# Tuning a helical minibinder against a Spo0A homolog

The starting design is a 64-residue minibinder that lays two helices against its target, a stage 0 sporulation protein A homolog from Bacillota.

Target sequence: MDQKLLVVEDDRRLQEIISDYFESKGWQVRVTDDGEEVLEKIQTNSYQLILLDVMLPGENGFTICRKIREISDVPVIFITARVQEEDELNGYAMGADDYVTKPFSLPVLYAKVTALIGRMHGSSAGRRIRAGDIEVDVRTHEVWSGEERCELPPKEYELLLFFLENPKRIFSREQLLIRFWGYDFDGNERVVDNHIKKLRKLLGKSGSMIRTIRKSGYRMEVIP

Starting design: MDDEIILKILERLQEILAELMKYLMKRNGPDSEEIFDYLVIMYQEVEEMKRIVRRRMRRRRRRR

A model of the two together, with the target as the first chain:
């Protein structure tokens, strides 16, 4: 099996750490910090997957991904800093197969890469996450509540996925604010409440699984 | 000014973290050292701190 990875990242030290990790797992890794080089490299080499940093100097990763899709269906995983910056550009993320937010662990990143490749070349359980009546297909971003398909805006989708990955943990409004809006967000913590309210509404009956814990924050409680 | 000093110190911290990560990778491989995973996370958090400081510096320049 030919395991060749292209890493598009402008932080040279992070490039090296990712490269060394994947090479230790038997991958061939190529790196670039230049979005213009990506298209040329894809035309001259067969990559199994591309790791693409959204925040590159010059051209952003969403634009690069759109250009890649004009010439290739090679799997792409975005590496993003925080979810809030993706709100403005999420309409352009149609071309990516998955994403990972910083800070990420290398074992988790590796698992996402291998799971995606497994789905492309063979059967795995896919990246379907189930909790009570909620089902999420991480590859397609499709969400169901019972038999009904839910159309989640990007922020609500990311909040749902975060809660699904962290069941029974309490997250304060401040923790959620920092995580999804960033450290320098000027707004009121009520923005968290507004988005949770919207998420609950979009999930219908299953929205009750996202619980308000008085004076503490929010927690996902899966109904058996 | 103070933000420029903070950025310099954060850059030095990242260099130290990266150097230690490289050392551990060569000696034991990534899966044999629990602290390696922490170092990778720490490196990225410092990068986020740098982003915050840079954004704050830009806001001060643009504020009236």
């Amino acid at each position: 099996m030919d395991q060749k990875l292209l890493v598009v990242e402008d932080d040279r030290r992070l490039q090296e750490i990712i490269s060394d990790y994947f090479e230790s797992k038997g991958w061939q890794v190529r790196v670039t910090d230049d979005g213009e080089e990506v298209l040329e490299k894809i035309q001259t080499n067969s990559y199994q997957l591309i790791l693409l940093d959204v925040m590159l100097p010059g051209e952003n990763g969403f634009t690069i991904c759109r250009k890649i899709r004009e010439i290739s269906d090679v799997p792409v995983i975005f590496i993003t800093a925080r979810v809030q910056e993706e709100d403005e550009l999420n309409g352009y993320a149609m071309g990516a197969d998955d994403y990972v937010t910083k800070p990420f662990s290398l074992p988790v990143l590796y698992a996402k890469v291998t799971a995606l490749i497994g789905r492309m070349h063979g059967s795995s359980a896919g990246r379907r996450i189930r909790a009570g009546d909620i089902e999420v297909d991480v590859r397609t971003h499709e969400v169901w509540s019972g038999e009904e398909r839910c159309e989640l805006p990007p922020k609500e989708y990311e909040l749902l996925l975060f809660f699904l990955e962290n069941p029974k943990r309490i997250f304060s409004r401040e923790q959620l604010l920092i995580r999804f809006w960033g450290y320098d967000f000027d707004g009121n913590e009520r923005v968290v409440d507004n988005h949770i309210k919207k998420l609950r509404k979009l999930l219908g009956k299953s929205g009750s699984m996202i619980r308000t814990i008085r004076k503490s924050g929010y927690r996902m409680e899966v109904i058996p | 000014m103070d933000d420029e000093i903070i950025l310099k110190i954060l850059e030095r911290l990242q260099e130290i973290l990266a150097e230690l990560m490289k050392y551990l990778m060569k000696r034991n491989g990534p899966d044999s050292e629990e602290i390696f995973d922490y170092l990778v996370i720490m490196y990225q958090e410092v990068e986020e701190m740098k982003r915050i400081v840079r954004r704050r510096m830009r806001r001060r320049r643009r504020r009236r």

The binder's first helix follows the target helix that carries Arg13, Glu16, Ile17, Asp20 and Tyr21. Its second helix crosses the target's Pro103 to Pro107 stretch, reaches target Asp11 through its own Tyr43, and continues toward target Tyr183 and Asp184.

Every structure and binding change here is computed rather than measured, reflecting how a structure prediction model rates each variant's interface. Each trial mutates the parent sequence, the best design up to that point, and is compared with it. Target residues are labelled as such, and all others belong to the binder.

1. What happens when Glu15Asn, Phe36Tyr and Arg55Tyr are made together? Prediction: binding is weaker, and the parent sequence stays. In the parent, Glu15 forms a salt bridge with target Arg13, Arg55 forms one with target Asp184, and Phe36 rests against target Leu106. The mutations remove both charges and put a hydroxyl near a hydrophobic side chain. Any of these could matter, but the variant cannot be placed reliably on the target, so its contacts are unknown.

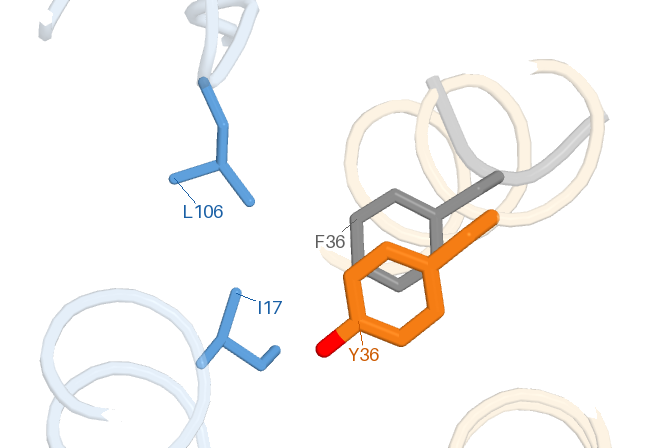
Phe36Tyr near target Ile17 and Leu106, with the old side chain in gray, the new one in orange and target residues in blue. Here and below, any dashes link polar atoms that lie close in one sampled model; a bond that most other predictions lack is treated as absent in the text.

2. What does Glu11Asp do in the first helix? Prediction: it is beneficial, and the variant becomes the parent sequence. Glu11 has no consistent partner, whereas Asp11 makes a salt bridge with target Arg13. The charge is the same, so the shorter side chain probably positions it better. The gain comes even though Glu15 loses its own bridge to that arginine and Ile52 leaves target Tyr183.

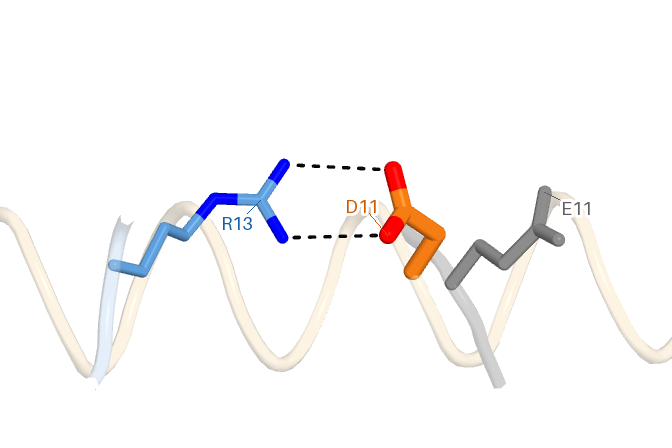
Glu11Asp beside target Arg13.

3. How do Tyr43His, Gln44Trp and Glu45Asp fare in the middle of the second helix? Prediction: affinity is much lower, so none is kept. Tyr43 lies against target Asp11 and Arg13 and hydrogen-bonds to the aspartate. Gln44 touches target Pro103 and Phe104 and bonds to the latter's backbone, while Glu45 pairs with target Arg82. Histidine and aspartate have less reach, and tryptophan is far bulkier than glutamine. With no dependable pose, the cause could be any of them.

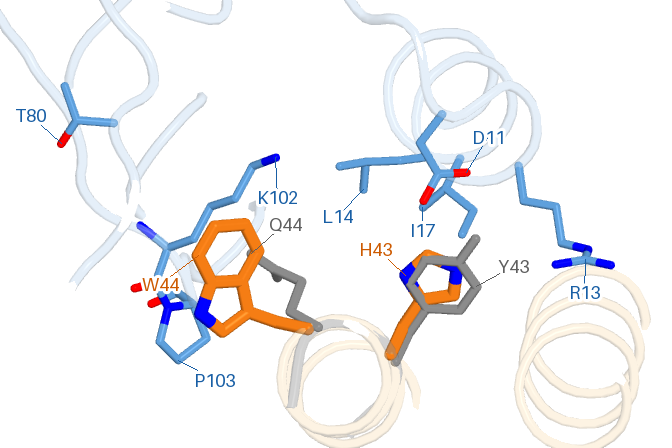
Gln44Trp and Tyr43His overlaid on the parent's pose, near target Asp11, Arg13, Lys102 and Pro103.

4. What about lengthening an acidic side chain with Asp37Glu? Prediction: binding is weaker, and the mutation is not adopted. Asp37 sits against target Pro107, which Glu37 only grazes. Nearby, Pro30 and Asp31 let go of target Tyr21, and Asp31 loses its salt bridge to target Lys25. In this background, the extra length seems to earn nothing that offsets those losses.

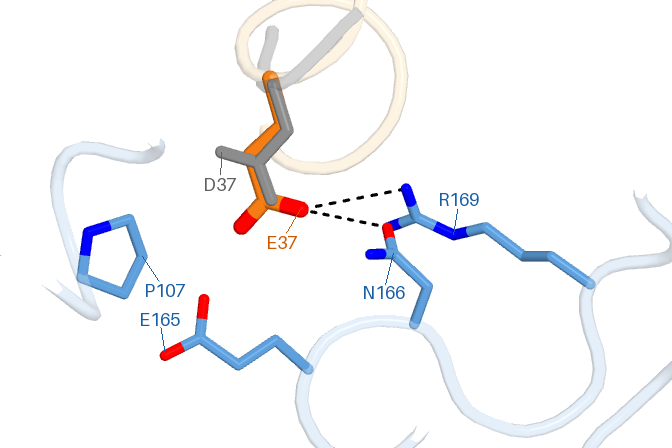
Asp37Glu near target Pro107, Asn166 and Arg169, with the old binder overlaid on the new pose.

5. Does Val40Ile change anything? Prediction: it is neutral, and the parent sequence stands. Both of these branched, hydrophobic side chains meet target Leu106. Phe36 gains a contact with target Ile17, while Pro30 and Asp31 again lose their hold on target Tyr21 and Lys25. Losing those edge contacts therefore need not lower predicted affinity overall.

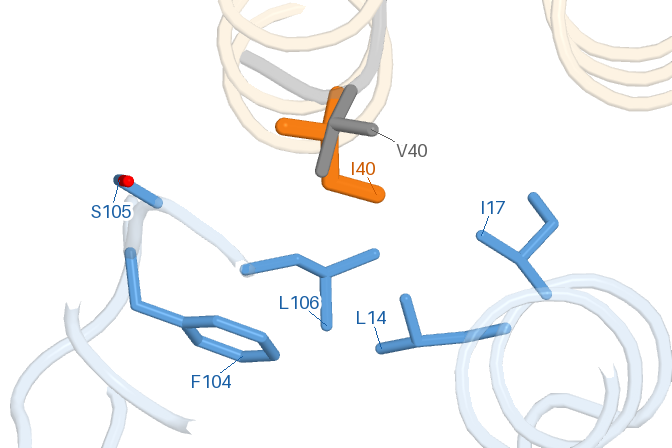
Val40Ile among target Leu14, Ile17, Phe104 and Leu106.

6. What follows from combining Asp31Leu, Val40Ile and Tyr43Met? Prediction: the set is strongly deleterious and is dropped. The model finds no convincing placement. Since Val40Ile is neutral alone, suspicion falls on the other two mutations. Leucine cannot make Asp31's polar bonds to target Tyr21 and Lys25, and methionine lacks both the ring and the hydroxyl that Tyr43 presents to target Asp11 and Arg13.

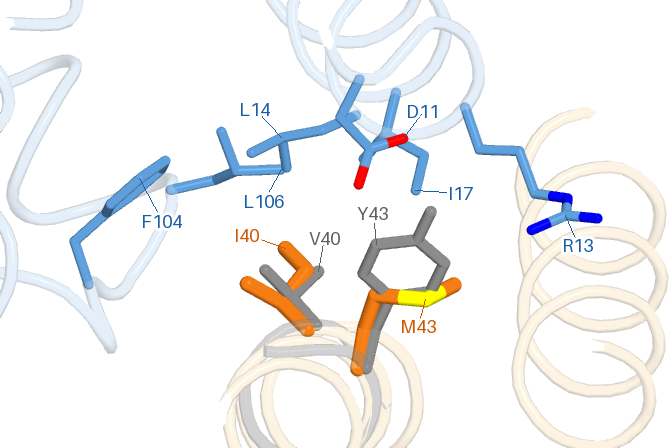
Val40Ile and Tyr43Met overlaid on the parent's pose, near target Asp11, Arg13, Ile17 and Leu106.

7. How does the design respond to Ala18Phe, Asp37Glu and Val40Leu? Prediction: affinity is higher, and all three enter the parent sequence. Ala18 touches only target Arg13, but the phenylalanine ring spreads across target Arg13, Glu16 and Ile17. Leu40 keeps the contact with target Leu106. Glu37 now lies along target Ser105 and Pro107 and accepts a hydrogen bond from the target Leu106 backbone. Glu15 regains target Arg13 and Lys22 adds target Ile17 and Asp20, while the Pro30 and Asp31 contacts disappear. No single mutation can take the credit, but the contrast with trial 4 suggests that Glu37's fit depends on the residues around it.

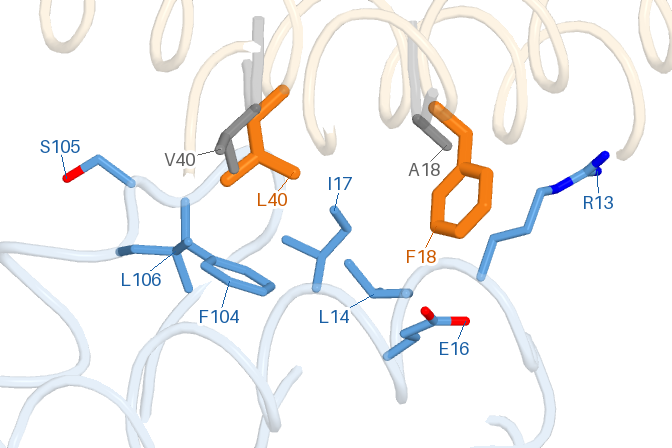
Val40Leu and Ala18Phe with target Arg13, Glu16, Ile17 and Leu106.

8. What is the effect of Phe18Glu, Gln44Glu and Glu45Val? Prediction: binding is far weaker, leaving the parent sequence in place. The pose is uncertain, so only the chemistry offers clues. Glu18 replaces a broad nonpolar surface with a negative charge near target Glu16. Glu44 lacks the amide NH₂ that may supply Gln44's bond to the target Phe104 backbone, and Val45 cannot form a salt bridge with target Arg82.

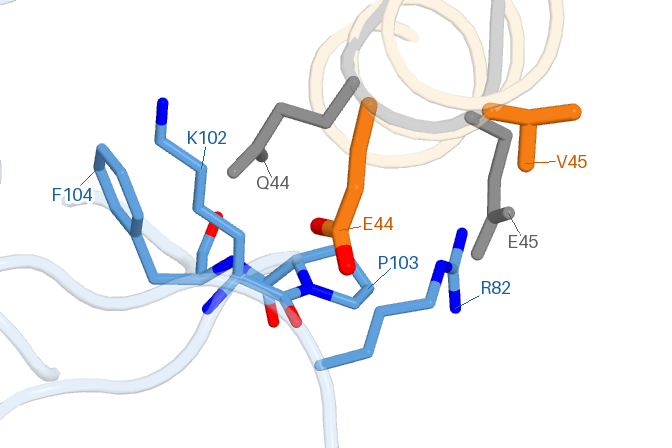
Gln44Glu and Glu45Val overlaid on the parent's pose, near target Arg82, Lys102, Pro103 and Phe104.

9. What comes of reversing a charge near the C-terminus with Arg59Glu? Prediction: affinity is essentially unchanged, and Arg59 is retained. Neither side chain has a lasting contact with the target, which probably explains why so drastic a chemical change matters so little.

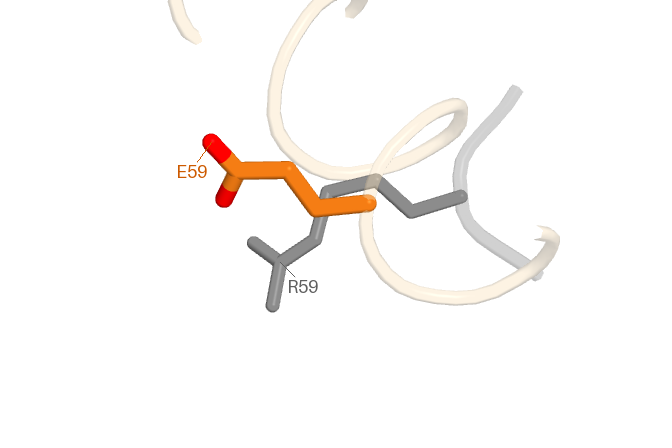
Arg59Glu, with no target residue close enough to be drawn.

10. Where do Phe18Thr, Glu45Leu and Glu48Leu take the design? Prediction: affinity falls sharply, and the variant is set aside. Thr18 reaches target Arg13 but not Glu16 or Ile17. Both glutamates give up salt bridges to target Arg82, leaving Leu45 against target Pro103 and Leu48 just brushing target Ala81. Lys22 and Met25 also lose part of their grip on the target helix, and Arg51 ends up near the like-charged target Lys102. The new leucine contacts seem a poor trade for the ring and the charge pairs.

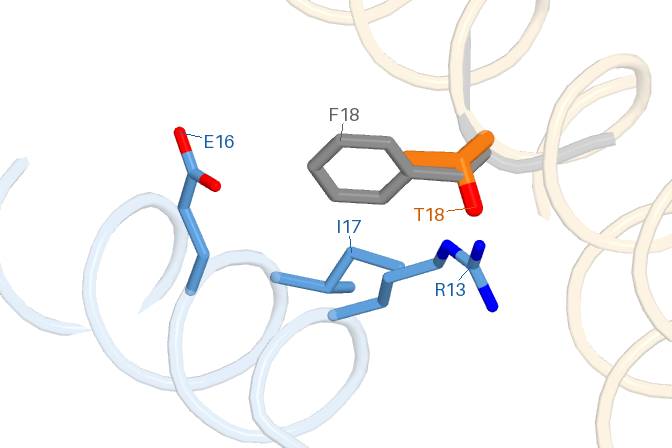
Phe18Thr facing target Arg13, Glu16 and Ile17.

11. What does the single mutation Gln44Ser do? Prediction: it is deleterious, so Gln44 stays. Serine still touches target Pro103 but loses both the side-chain contact and the backbone hydrogen bond with target Phe104. Further along the helix, Glu37 comes away from target Leu106 and Pro107, and Leu40 from target Leu106. Glutamine's reach appears to help seat this whole stretch of the binder.

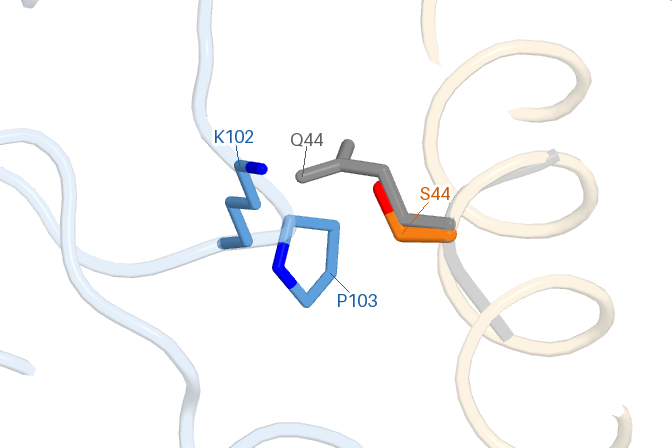
Gln44Ser near target Lys102 and Pro103, with the old binder overlaid on the new pose.

12. How do Tyr43Leu, Glu45Asp and Glu47Arg work together? Prediction: binding is much weaker, and none carries forward. Glu47 sits near the like-charged target Asp11, so arginine looks sensible on paper. However, Leu43 cannot make the tyrosine's hydrogen bonds to target Asp11 and Arg13, and Asp45 has less reach toward target Arg82. No reliable pose emerges, and the value of Arg47 alone remains unknown.

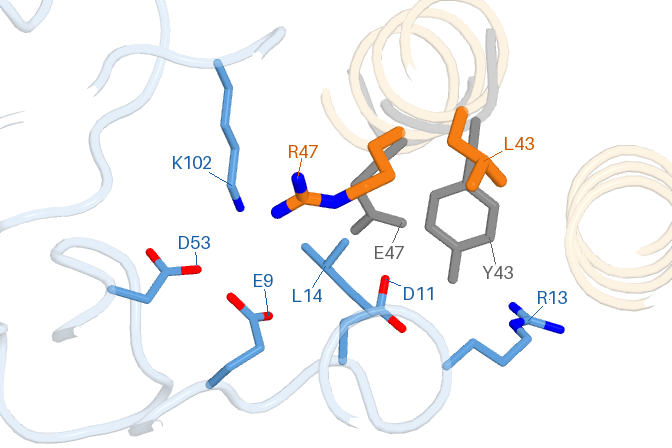
Glu47Arg and Tyr43Leu overlaid on the parent's pose, near target Glu9, Asp11, Arg13 and Lys102.

13. What results from Ile5Glu, Phe36Val and Ile41Tyr? Prediction: binding is stronger, making this variant the new parent sequence. Position 5 stays clear of the target. Val36 only skims target Leu106, where Phe36 met both that residue and target Ile17, and Tyr41 takes over isoleucine's contact with target Pro103. Aromatic rings often stack well on proline, which may help, but the contacts do not really explain the gain.

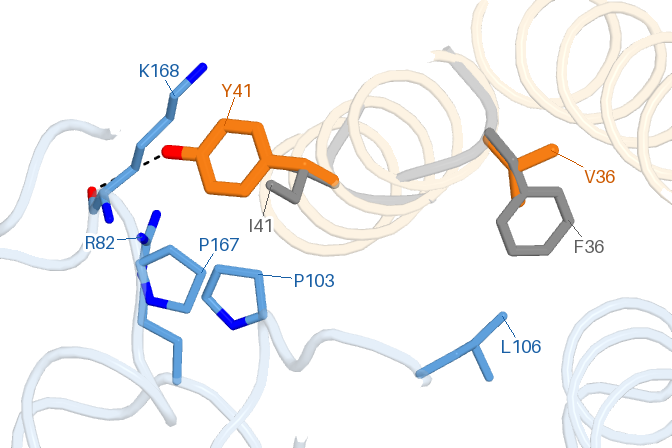
Ile41Tyr and Phe36Val near target Arg82, Pro103 and Leu106, with the old binder overlaid on the new pose.

14. What happens with Met25Val, Tyr38Gln and Arg51Trp? Prediction: affinity is lower, and the parent sequence is unchanged. Met25's long, flexible side chain spans target Ile17, Asp20 and Tyr21, none of which valine holds. Position 38 has no stable partner either way, and Trp51 makes only glancing contact with target Val83. Losing methionine is the likeliest cause, and gains elsewhere, including a bridge from Glu48 to target Arg82, do not make up the difference.

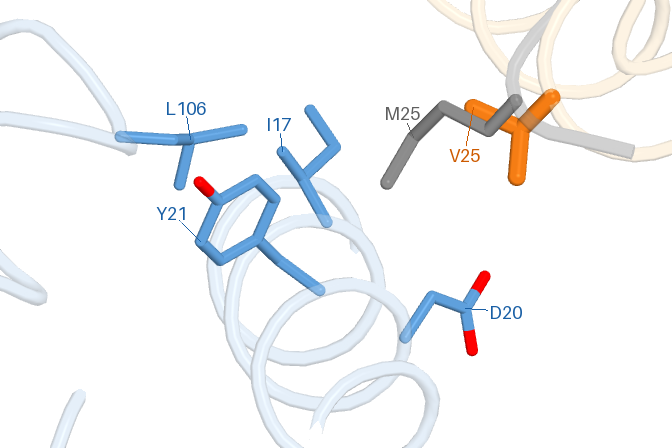
Met25Val beside target Ile17, Asp20, Tyr21 and Leu106.

15. How does the set Lys22Arg, Glu37Ala and Glu48Asp perform? Prediction: it is deleterious and goes no further. Arg22 preserves the salt bridges to target Glu16 and Asp20 but loses lysine's contact with target Ile17. Ala37 gives up the contacts with target Ser105 and Pro107, along with the bond to the target Leu106 backbone. Asp48 gains a bridge to target Arg82, which apparently does not compensate.

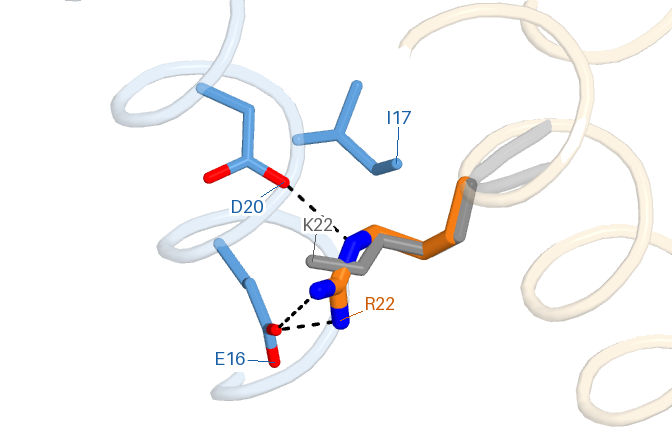
Lys22Arg with target Glu16, Ile17 and Asp20, the old binder overlaid on the new pose.

16. What do Glu15Arg, Glu33Lys and Glu37Asp do to the design? Prediction: binding is weaker, so the parent sequence is kept. Arg15 cannot form a salt bridge with target Arg13, and Gln14 loses its hydrogen bond to that residue too. Lys33 brings a positive charge near target Lys25. Asp37 pairs with target Arg169 but abandons the target's Ser105 to Pro107 stretch. Both the mismatched charges and the lost backbone bond plausibly contribute.

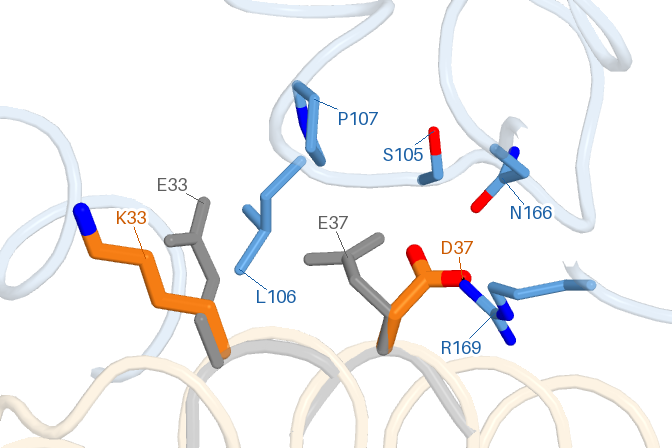
Glu37Asp and Glu33Lys near target Ser105, Leu106, Pro107 and Arg169, with the old binder overlaid on the new pose.

17. What is the outcome of Phe18Arg, Lys22His and Tyr43Glu? Prediction: affinity is far lower, and all three are discarded. The model cannot settle on a binding mode. Judging from the parent, Arg18 would sit near the positive target Arg13 and Glu43 near the negative target Asp11, each replacing an aromatic ring. Histidine, usually uncharged, is also a poor stand-in for Lys22 between target Glu16 and Asp20.

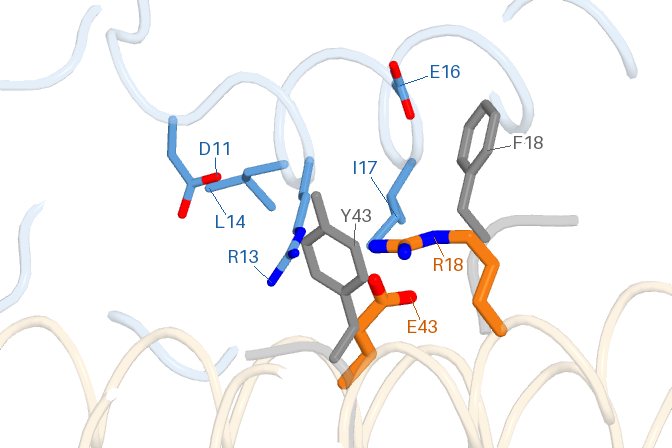
Phe18Arg and Tyr43Glu near target Asp11, Arg13, Glu16 and Ile17.

18. How does the binder take Asp11Ser, Leu40Ala and Tyr41Gln? Prediction: the combination is strongly deleterious, and the parent sequence remains. Ser11 lacks the charge that pairs with target Arg13, Ala40 offers much less surface to target Leu106, and Gln41 removes the ring beside target Pro103. The resulting pose is too uncertain to show which loss matters most.

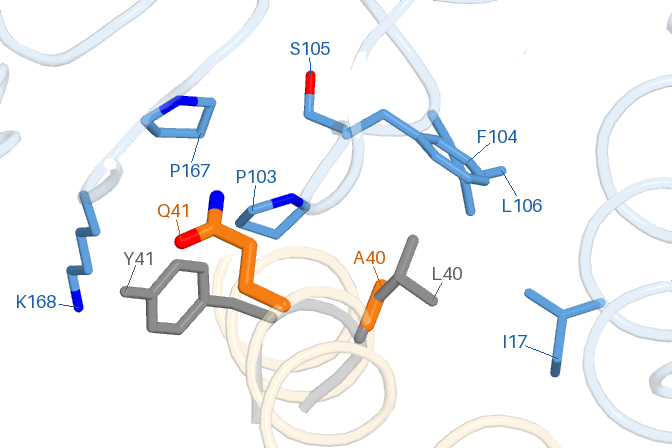
Tyr41Gln and Leu40Ala overlaid on the parent's pose, near target Ile17, Pro103, Phe104 and Leu106.

The best design overall comes from trial 13 and carries Ile5Glu, Glu11Asp, Ala18Phe, Phe36Val, Asp37Glu, Val40Leu and Ile41Tyr. Its interface is modelled with confidence, and its predicted binding is much stronger than the starting design's.

Final design: MDDEEILKILDRLQEILFELMKYLMKRNGPDSEEIVEYLLYMYQEVEEMKRIVRRRMRRRRRRR

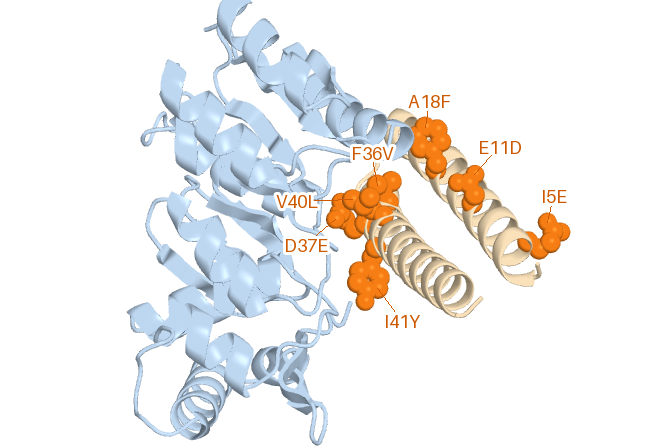
The final complex, with the target in pale blue, the binder in pale orange and side chains that differ from the start as orange spheres.

So what does this target want? On the first helix, the predictions favor acidic side chains around target Arg13, especially Asp11, with Glu15 and the polar Gln14 alongside. They favor a broad hydrophobic face over target Ile17, supplied by Phe18, Met21 and Met25, and Lys22 to pair with target Glu16 and Asp20.

On the second helix, they favor Gln44 reaching the target Phe104 backbone and, in the final background, Glu37 reaching the target Leu106 backbone. Position 40 suits a medium-sized hydrophobic residue against target Leu106, Tyr41 covers target Pro103, and Glu45 meets target Arg82. Tyr43 offers a ring and a hydroxyl to target Asp11 and Arg13. Every variant replacing it has much lower predicted affinity, although all carry other mutations too.

The predictions argue against shortening the side chains at positions 18, 25, 37 and 44 in this design, stripping the acidic partners of target Arg13 and Arg82, and adding like charges near target Asp11, Arg13 or Lys25. The evidence is most direct for Asp11 and Gln44, each tested by a single mutation, while most other preferences are inferred from combinations.